# Antibody Fv recognition of a DUF4031 domain-containing protein

The target was a DUF4031 domain-containing protein from Actinomycetes.

Target sequence: MTVYVDDMRRRANLTGRPARWSHLMADGPYAHDQLMQAALDLGLRPEWIQHEGTHREHFDVTETVRQCAIAAGIAEPISYPRQTGELLARKRITHLDTQETR

Starting Fv, numbered sequentially along each chain: VH: EVQLVQSGAEVKKPGASVKVSCKASGYLFTAFDISWVRQAPGQRLEWMGYIEPLSGDTKYNEKFTGRVTITRDTSASTAYMELSSLRSEDTAVYYCAREVVGMMEPPIIMLDYWGQGTLVTVSS VL: DIQMTQSPSSLSASVGDRVTITCRASQDINKYLNWYQQKPGKAPKLLLYYADKLDSGVPSRFSGSGSGTDYTLTISSLQPEDFATYFCQQSYSDPLTFGGGTKVEIK

All structures and effects described here came from computational prediction, and real binding may differ.

## The heavy-chain loops against strand and helix

The first step, heavy-chain M103D, replaced a CDR-H3 methionine that lay against target Trp21, Asp60, Val61 and Thr62. Predicted binding was reduced, and the starting design remained the parent sequence. No reliable binding arrangement emerged, possibly because the new carboxylate would face target Asp60.

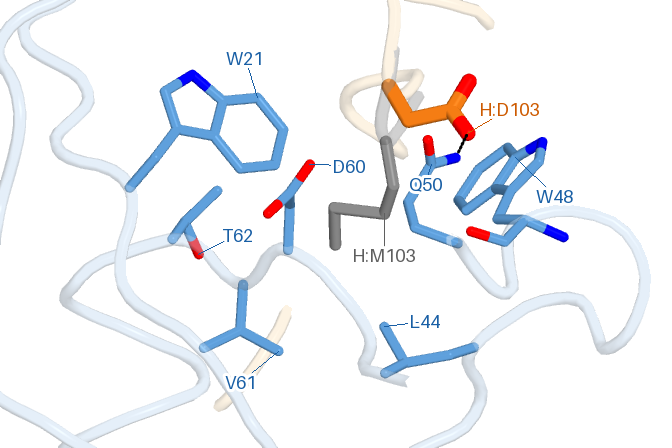
Heavy-chain M103D, with the old side chain gray, the new one orange, and target residues including Trp21, Asp60 and Thr62 blue. Here and below, any dashes link polar atoms that lie close in one sampled model; the text follows the consensus of the predictions, so the two can differ.

In CDR-H2, heavy-chain L54Q changed a leucine resting on target helix residues Thr64 and Gln67. Computed binding stayed about level, and the mutation was not kept. Glutamine only grazed target Cys68, suggesting that the leucine's packing was dispensable.

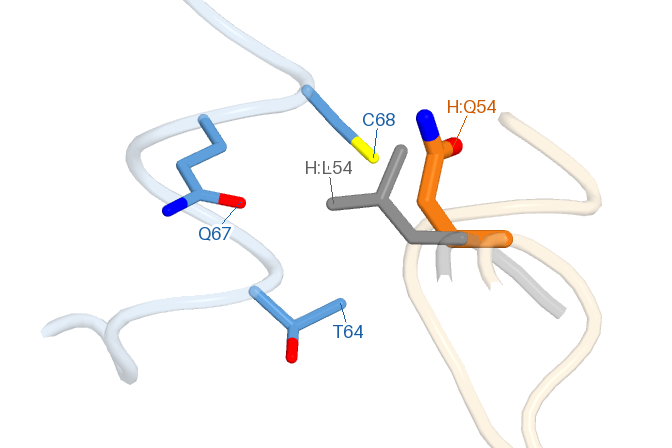
Heavy-chain L54Q beside target Thr64, Gln67 and Cys68.

## The target's Arg17 loop and neighboring surfaces

Light-chain L96Y enlarged a residue in marginal contact with target Arg17. The modelled interface deteriorated. The Fv could not be placed with confidence, perhaps because the ring lacked room where the two antibody chains meet.

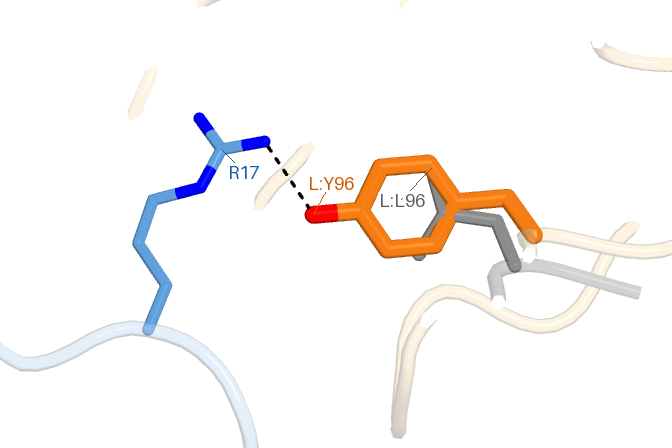
Light-chain L96Y near target Arg17.

Heavy-chain V101F+M103Y+I109D altered the valine on target Thr62, the methionine on target Trp21 and the Asp60 strand, and the isoleucine on target Arg17. The combination was predicted to destabilize the complex. Without a dependable structure, the effects of aromatic bulk and added charge could not be separated.

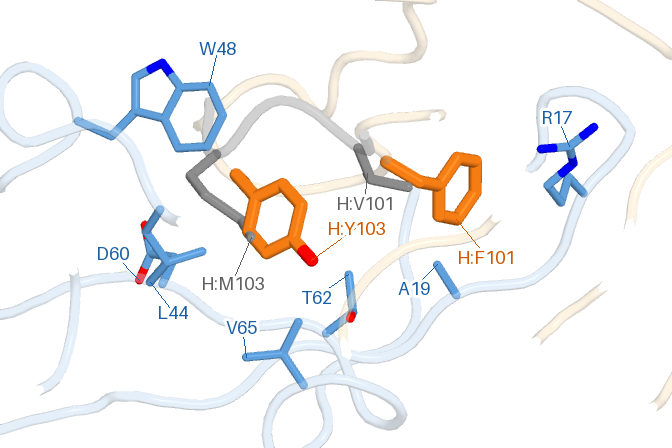
Heavy-chain V101F+M103Y among target residues including Trp48, Asp60 and Thr62.

The next step joined heavy-chain L54Y+M104I with light-chain Y92G. The leucine had touched target Thr64 and Gln67, the tyrosine had touched target Thr15, and the methionine had no regular partner. Predicted binding was essentially unchanged, so the parent sequence stood. Heavy-chain Tyr54 additionally reached target Cys68, heavy-chain Ile104 remained unengaged, and the light-chain Gly92 backbone hydrogen-bonded to target Thr15. Packing lost on target Leu42 and Val61 may have offset these gains.

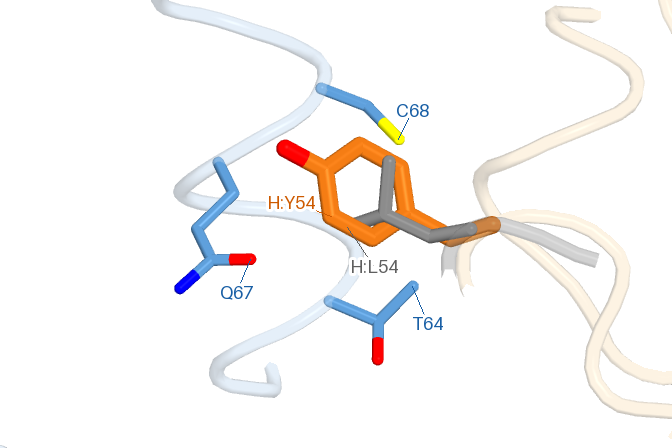
Heavy-chain L54Y with target Thr64, Gln67 and Cys68.

Light-chain D94Q neutralized an aspartate that lay against target Arg17 and formed a salt bridge with it. Computed binding went down. The complex became poorly defined, suggesting that an amide could not replace the charge pairing.

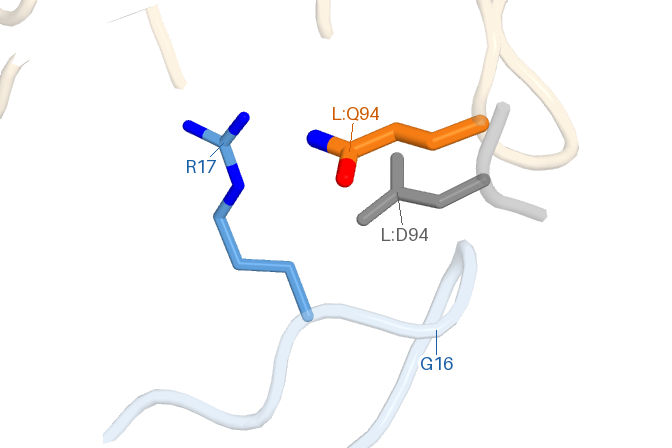
Light-chain D94Q beside target Gly16 and Arg17.

## CDR-H3 around the target's tryptophans

Light-chain D94Q was then paired with heavy-chain G102Y, at a glycine that brushed target Trp48. Predicted binding was reduced relative to the parent sequence. No trustworthy arrangement was found, and because D94Q alone had been unfavorable, the tyrosine's own effect remained unknown.

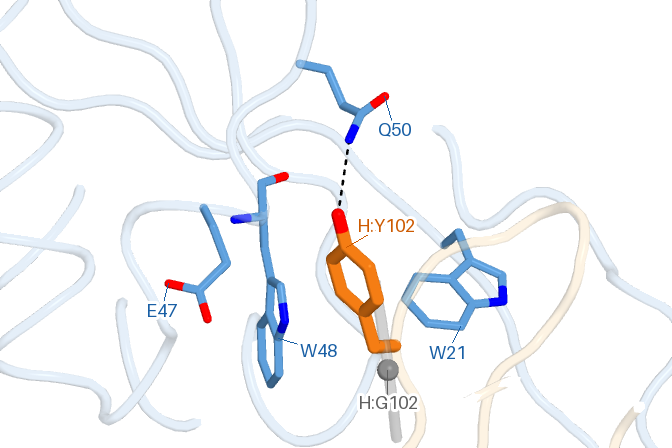
Heavy-chain G102Y with target Trp21, Glu47, Trp48 and Gln50.

Heavy-chain V100A trimmed a valine that sat against target Trp48. The modelled interface improved greatly, and this variant became the parent sequence. Alanine kept the tryptophan contact while the loop's other contacts shifted. Heavy-chain Met104 now met target Met8 and Trp21, and its backbone hydrogen-bonded to target Asp60. Meanwhile, heavy-chain Phe32, Val101 and Met103 lost packing on target Leu42, Thr62 and Trp21, respectively. The smaller side chain probably let CDR-H3 settle into a better fit.

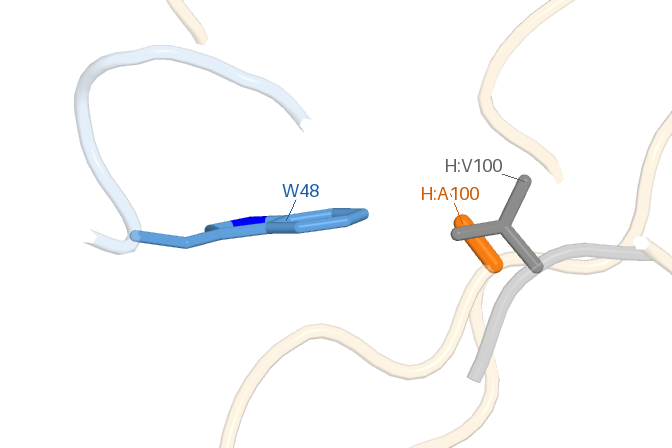
Heavy-chain V100A beside target Trp48.

On this background, heavy-chain E99L+M103L replaced a glutamate salt-bridged to target Arg17 and a methionine that now only skimmed target Trp21, Trp48, Gln50 and Asp60. Computed binding hardly moved, and the pair was set aside. Heavy-chain Leu99 scarcely reached the arginine, whereas heavy-chain Leu103 covered target Leu14, Trp21 and Asp60 through Thr62. New packing may have balanced the lost salt bridge, although contacts also shifted elsewhere.

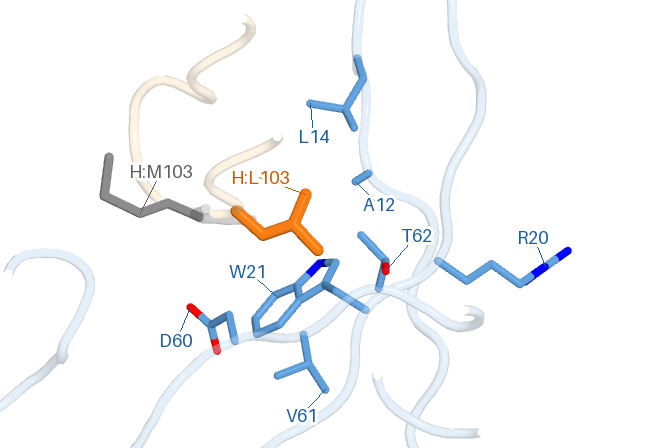
Heavy-chain M103L among target residues including Leu14, Trp21 and Asp60.

Heavy-chain I109S put a small polar residue in place of the isoleucine lying along target Arg17. The mutation was predicted to destabilize the complex. Serine found no consistent partner, and heavy-chain Met104 left target Met8 and Trp21, so isoleucine may have supported this arrangement of the loop.

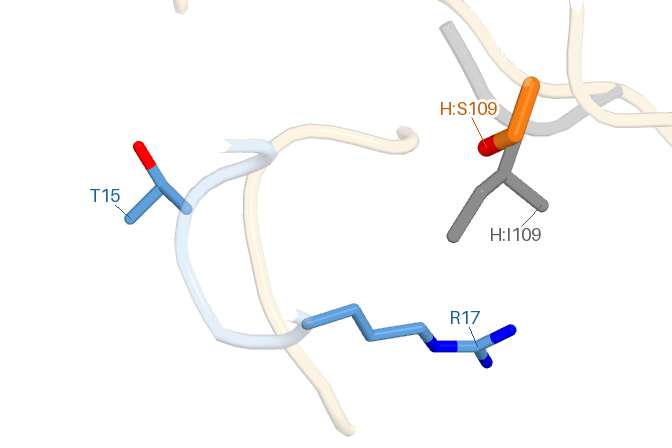
Heavy-chain I109S near target Thr15 and Arg17.

## The helical patch under CDR-H1 and the tip of CDR-H3

Heavy-chain L28D introduced a charge where leucine contacted target Leu42 and Cys68. Computed binding went down sharply. The Fv had no well-defined placement, plausibly reflecting the cost of stripping water from a carboxylate against a nonpolar patch near target Asp41.

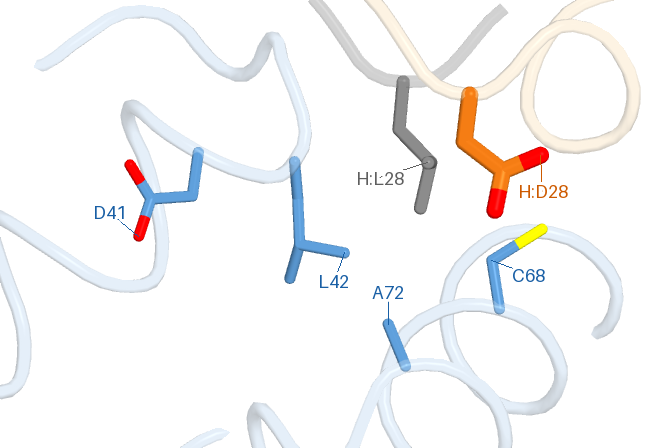
Heavy-chain L28D with target Asp41, Leu42, Cys68 and Ala72.

Heavy-chain L28V+M103L+M104I changed that same leucine, the loosely engaged Met103, and Met104, which touched target Met8, Arg10, Trp21 and Asp60. The modelled interface deteriorated. The valine preserved both helical contacts and the new leucine met target Trp21, Asp60 and Val61, but the isoleucine merely grazed target Trp21. Loss of the packing and backbone hydrogen bond at heavy-chain position 104 was a possible cause, though not tested alone.

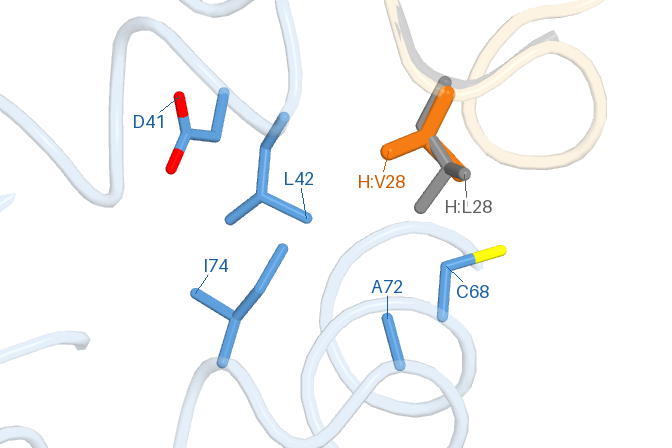
Heavy-chain L28V among target residues including Leu42, Cys68 and Ile74.

Another step, heavy-chain M103L+I109S, replaced both the methionine skimming the target's tryptophans and the isoleucine on target Arg17. Predicted binding was greatly reduced. The structure was too uncertain to assign contacts, leaving the size of the loss unexplained.

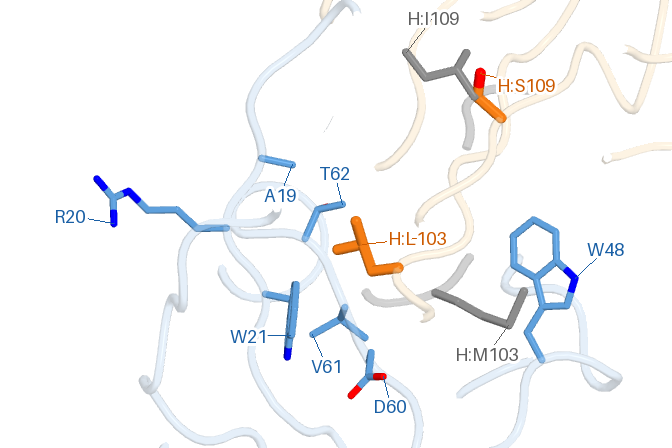
Heavy-chain M103L+I109S with target residues including Trp21, Trp48 and Asp60.

Heavy-chain E105G removed a side chain with no persistent target contact. Computed binding went down. Glycine likewise had no partner, but neighboring heavy-chain Met104 lost its packing on target Met8 and Trp21 and its hydrogen bond to target Asp60. Extra backbone freedom may have changed the loop's preferred shape.

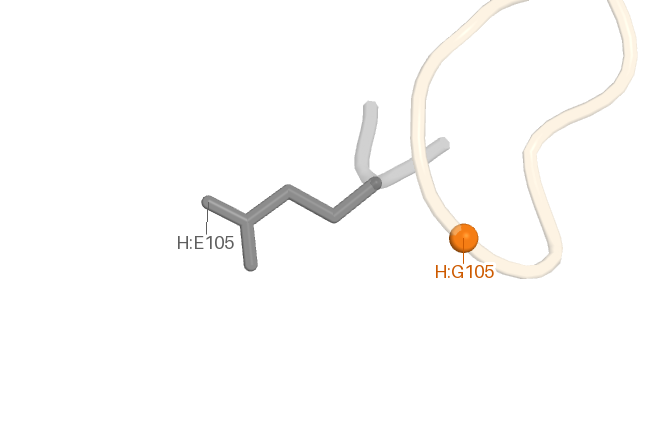
Heavy-chain E105G, with no target residue close enough to draw.

Heavy-chain A31Y+L54A was combined with light-chain Y92P. The original alanine sat on target Cys68, the leucine spanned target Thr64, Gln67 and Cys68, and the tyrosine lightly touched target Thr15. The modelled interface deteriorated severely. No credible arrangement remained, and crowding, lost packing or proline's backbone restriction could each have contributed.

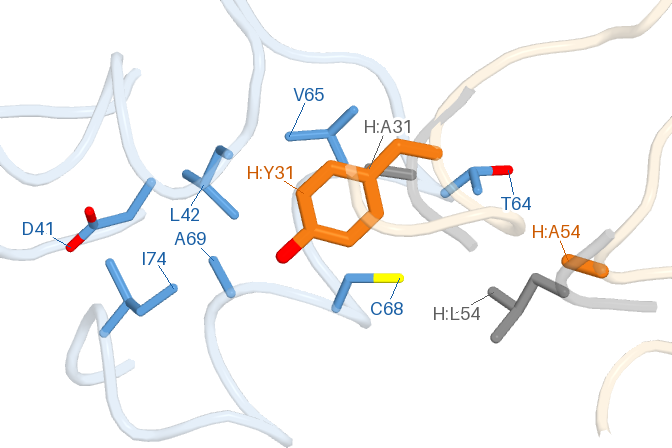
Heavy-chain A31Y+L54A with target residues including Thr64, Val65 and Cys68.

Heavy-chain L28V+T30A shortened the leucine on target Leu42 and Cys68 and a threonine that just reached target Thr64 and Cys68. The pair was predicted to stabilize the complex and joined V100A in the parent sequence. Valine retained the packing and added a backbone-to-backbone hydrogen bond with target Leu42, while the new alanine stayed peripheral. Heavy-chain Ala31 gained contact with target Val65, as did light-chain Tyr92 with target Thr15. Together, the smaller residues may have let CDR-H1 approach more closely.

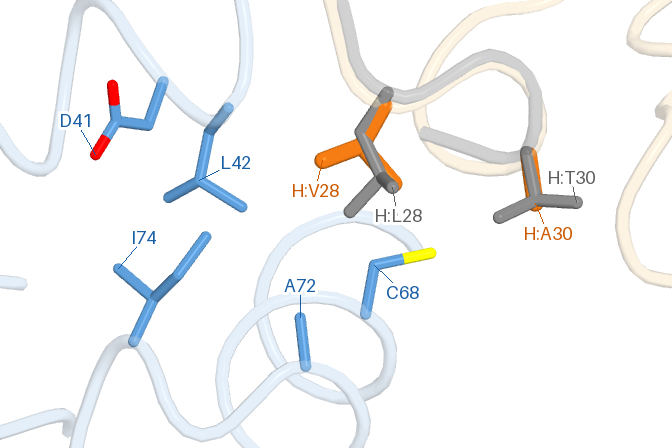
Heavy-chain L28V+T30A with target residues including Asp41, Leu42 and Cys68.

Heavy-chain V101F+D112Y replaced a valine now resting on target Leu14 and Trp21 and an aspartate salt-bridged to target Arg45. Predicted binding was reduced. Phenylalanine contacted target Trp21 and Thr62, and tyrosine lay against the arginine without pairing its charge. Heavy-chain Met104 also lost packing and its hydrogen bond, so both electrostatics and loop displacement may have mattered.

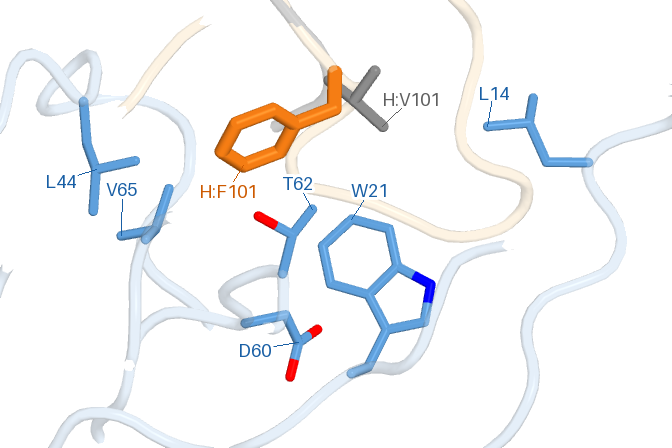
Heavy-chain V101F among target residues including Leu14, Trp21 and Thr62.

Heavy-chain M103L+E105G+I109S changed the methionine skimming the target's tryptophans, a glutamate now salt-bridged to target Arg10, and the isoleucine on target Arg17. Computed binding went up, and all three mutations were kept. Leucine settled on target Trp21 and Asp60, serine met target Leu14, and glycine gave up the salt bridge. Target Trp48 gained packing from heavy-chain Met104 and a hydrogen bond from light-chain Tyr49, though some contacts elsewhere disappeared. E105G, I109S and M103L+I109S had each been unfavorable earlier. The three mutations may have reshaped the loop cooperatively, but the parent sequence had also acquired L28V+T30A, so the cause was not isolated.

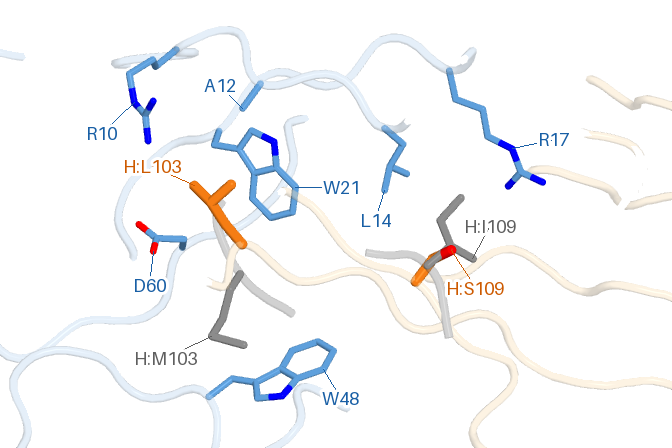
Heavy-chain M103L+I109S with target residues including Leu14, Arg17, Trp21 and Asp60.

## The interface as a whole

The best design carried heavy-chain L28V+T30A+V100A+M103L+E105G+I109S with an unchanged light chain, and its predicted binding was greatly improved over the start.

Final Fv: VH: EVQLVQSGAEVKKPGASVKVSCKASGYVFAAFDISWVRQAPGQRLEWMGYIEPLSGDTKYNEKFTGRVTITRDTSASTAYMELSSLRSEDTAVYYCAREAVGLMGPPISMLDYWGQGTLVTVSS VL: DIQMTQSPSSLSASVGDRVTITCRASQDINKYLNWYQQKPGKAPKLLLYYADKLDSGVPSRFSGSGSGTDYTLTISSLQPEDFATYFCQQSYSDPLTFGGGTKVEIK

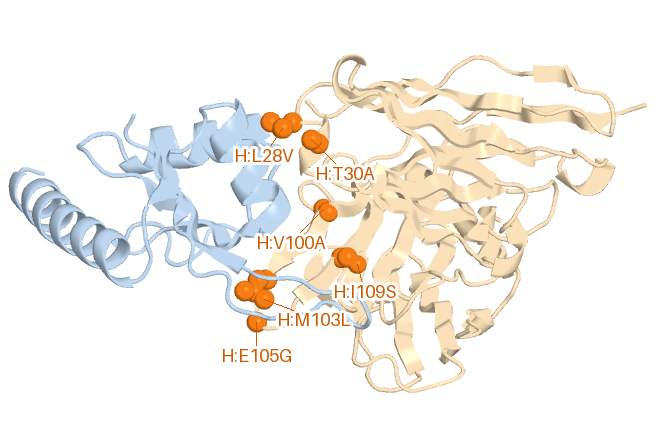
The final complex, with the target pale blue, the binder pale orange, and side chains that differ from the start as orange spheres.

On the target's helical patch around Leu42, Val65 and Cys68, the predictions favored compact nonpolar residues, represented by heavy-chain Val28 and Ala31. Aspartate at heavy-chain position 28 was strongly disfavored, whereas position 54 tolerated a polar side chain.

The favored designs also presented acidic partners to two target arginines. Heavy-chain Glu99 and light-chain Asp94 paired with target Arg17, while heavy-chain Asp112 and light-chain Asp55 paired with target Arg45. The case for keeping the charge was clearest at light-chain Asp94, while heavy-chain Glu99 could be replaced in one combination.

Around target Leu14, Trp21 and Trp48, the predictions favored aliphatic packing from heavy-chain Val101, Leu103, Met104, Pro107 and Met110, with a small alanine at position 100. They disfavored aspartate at heavy-chain position 103, tyrosine at light-chain position 96, and every tested combination that added aromatic rings to CDR-H3. Glycine and serine at heavy-chain positions 105 and 109 were favored only alongside other mutations, so the predictions supported judging this loop as a unit.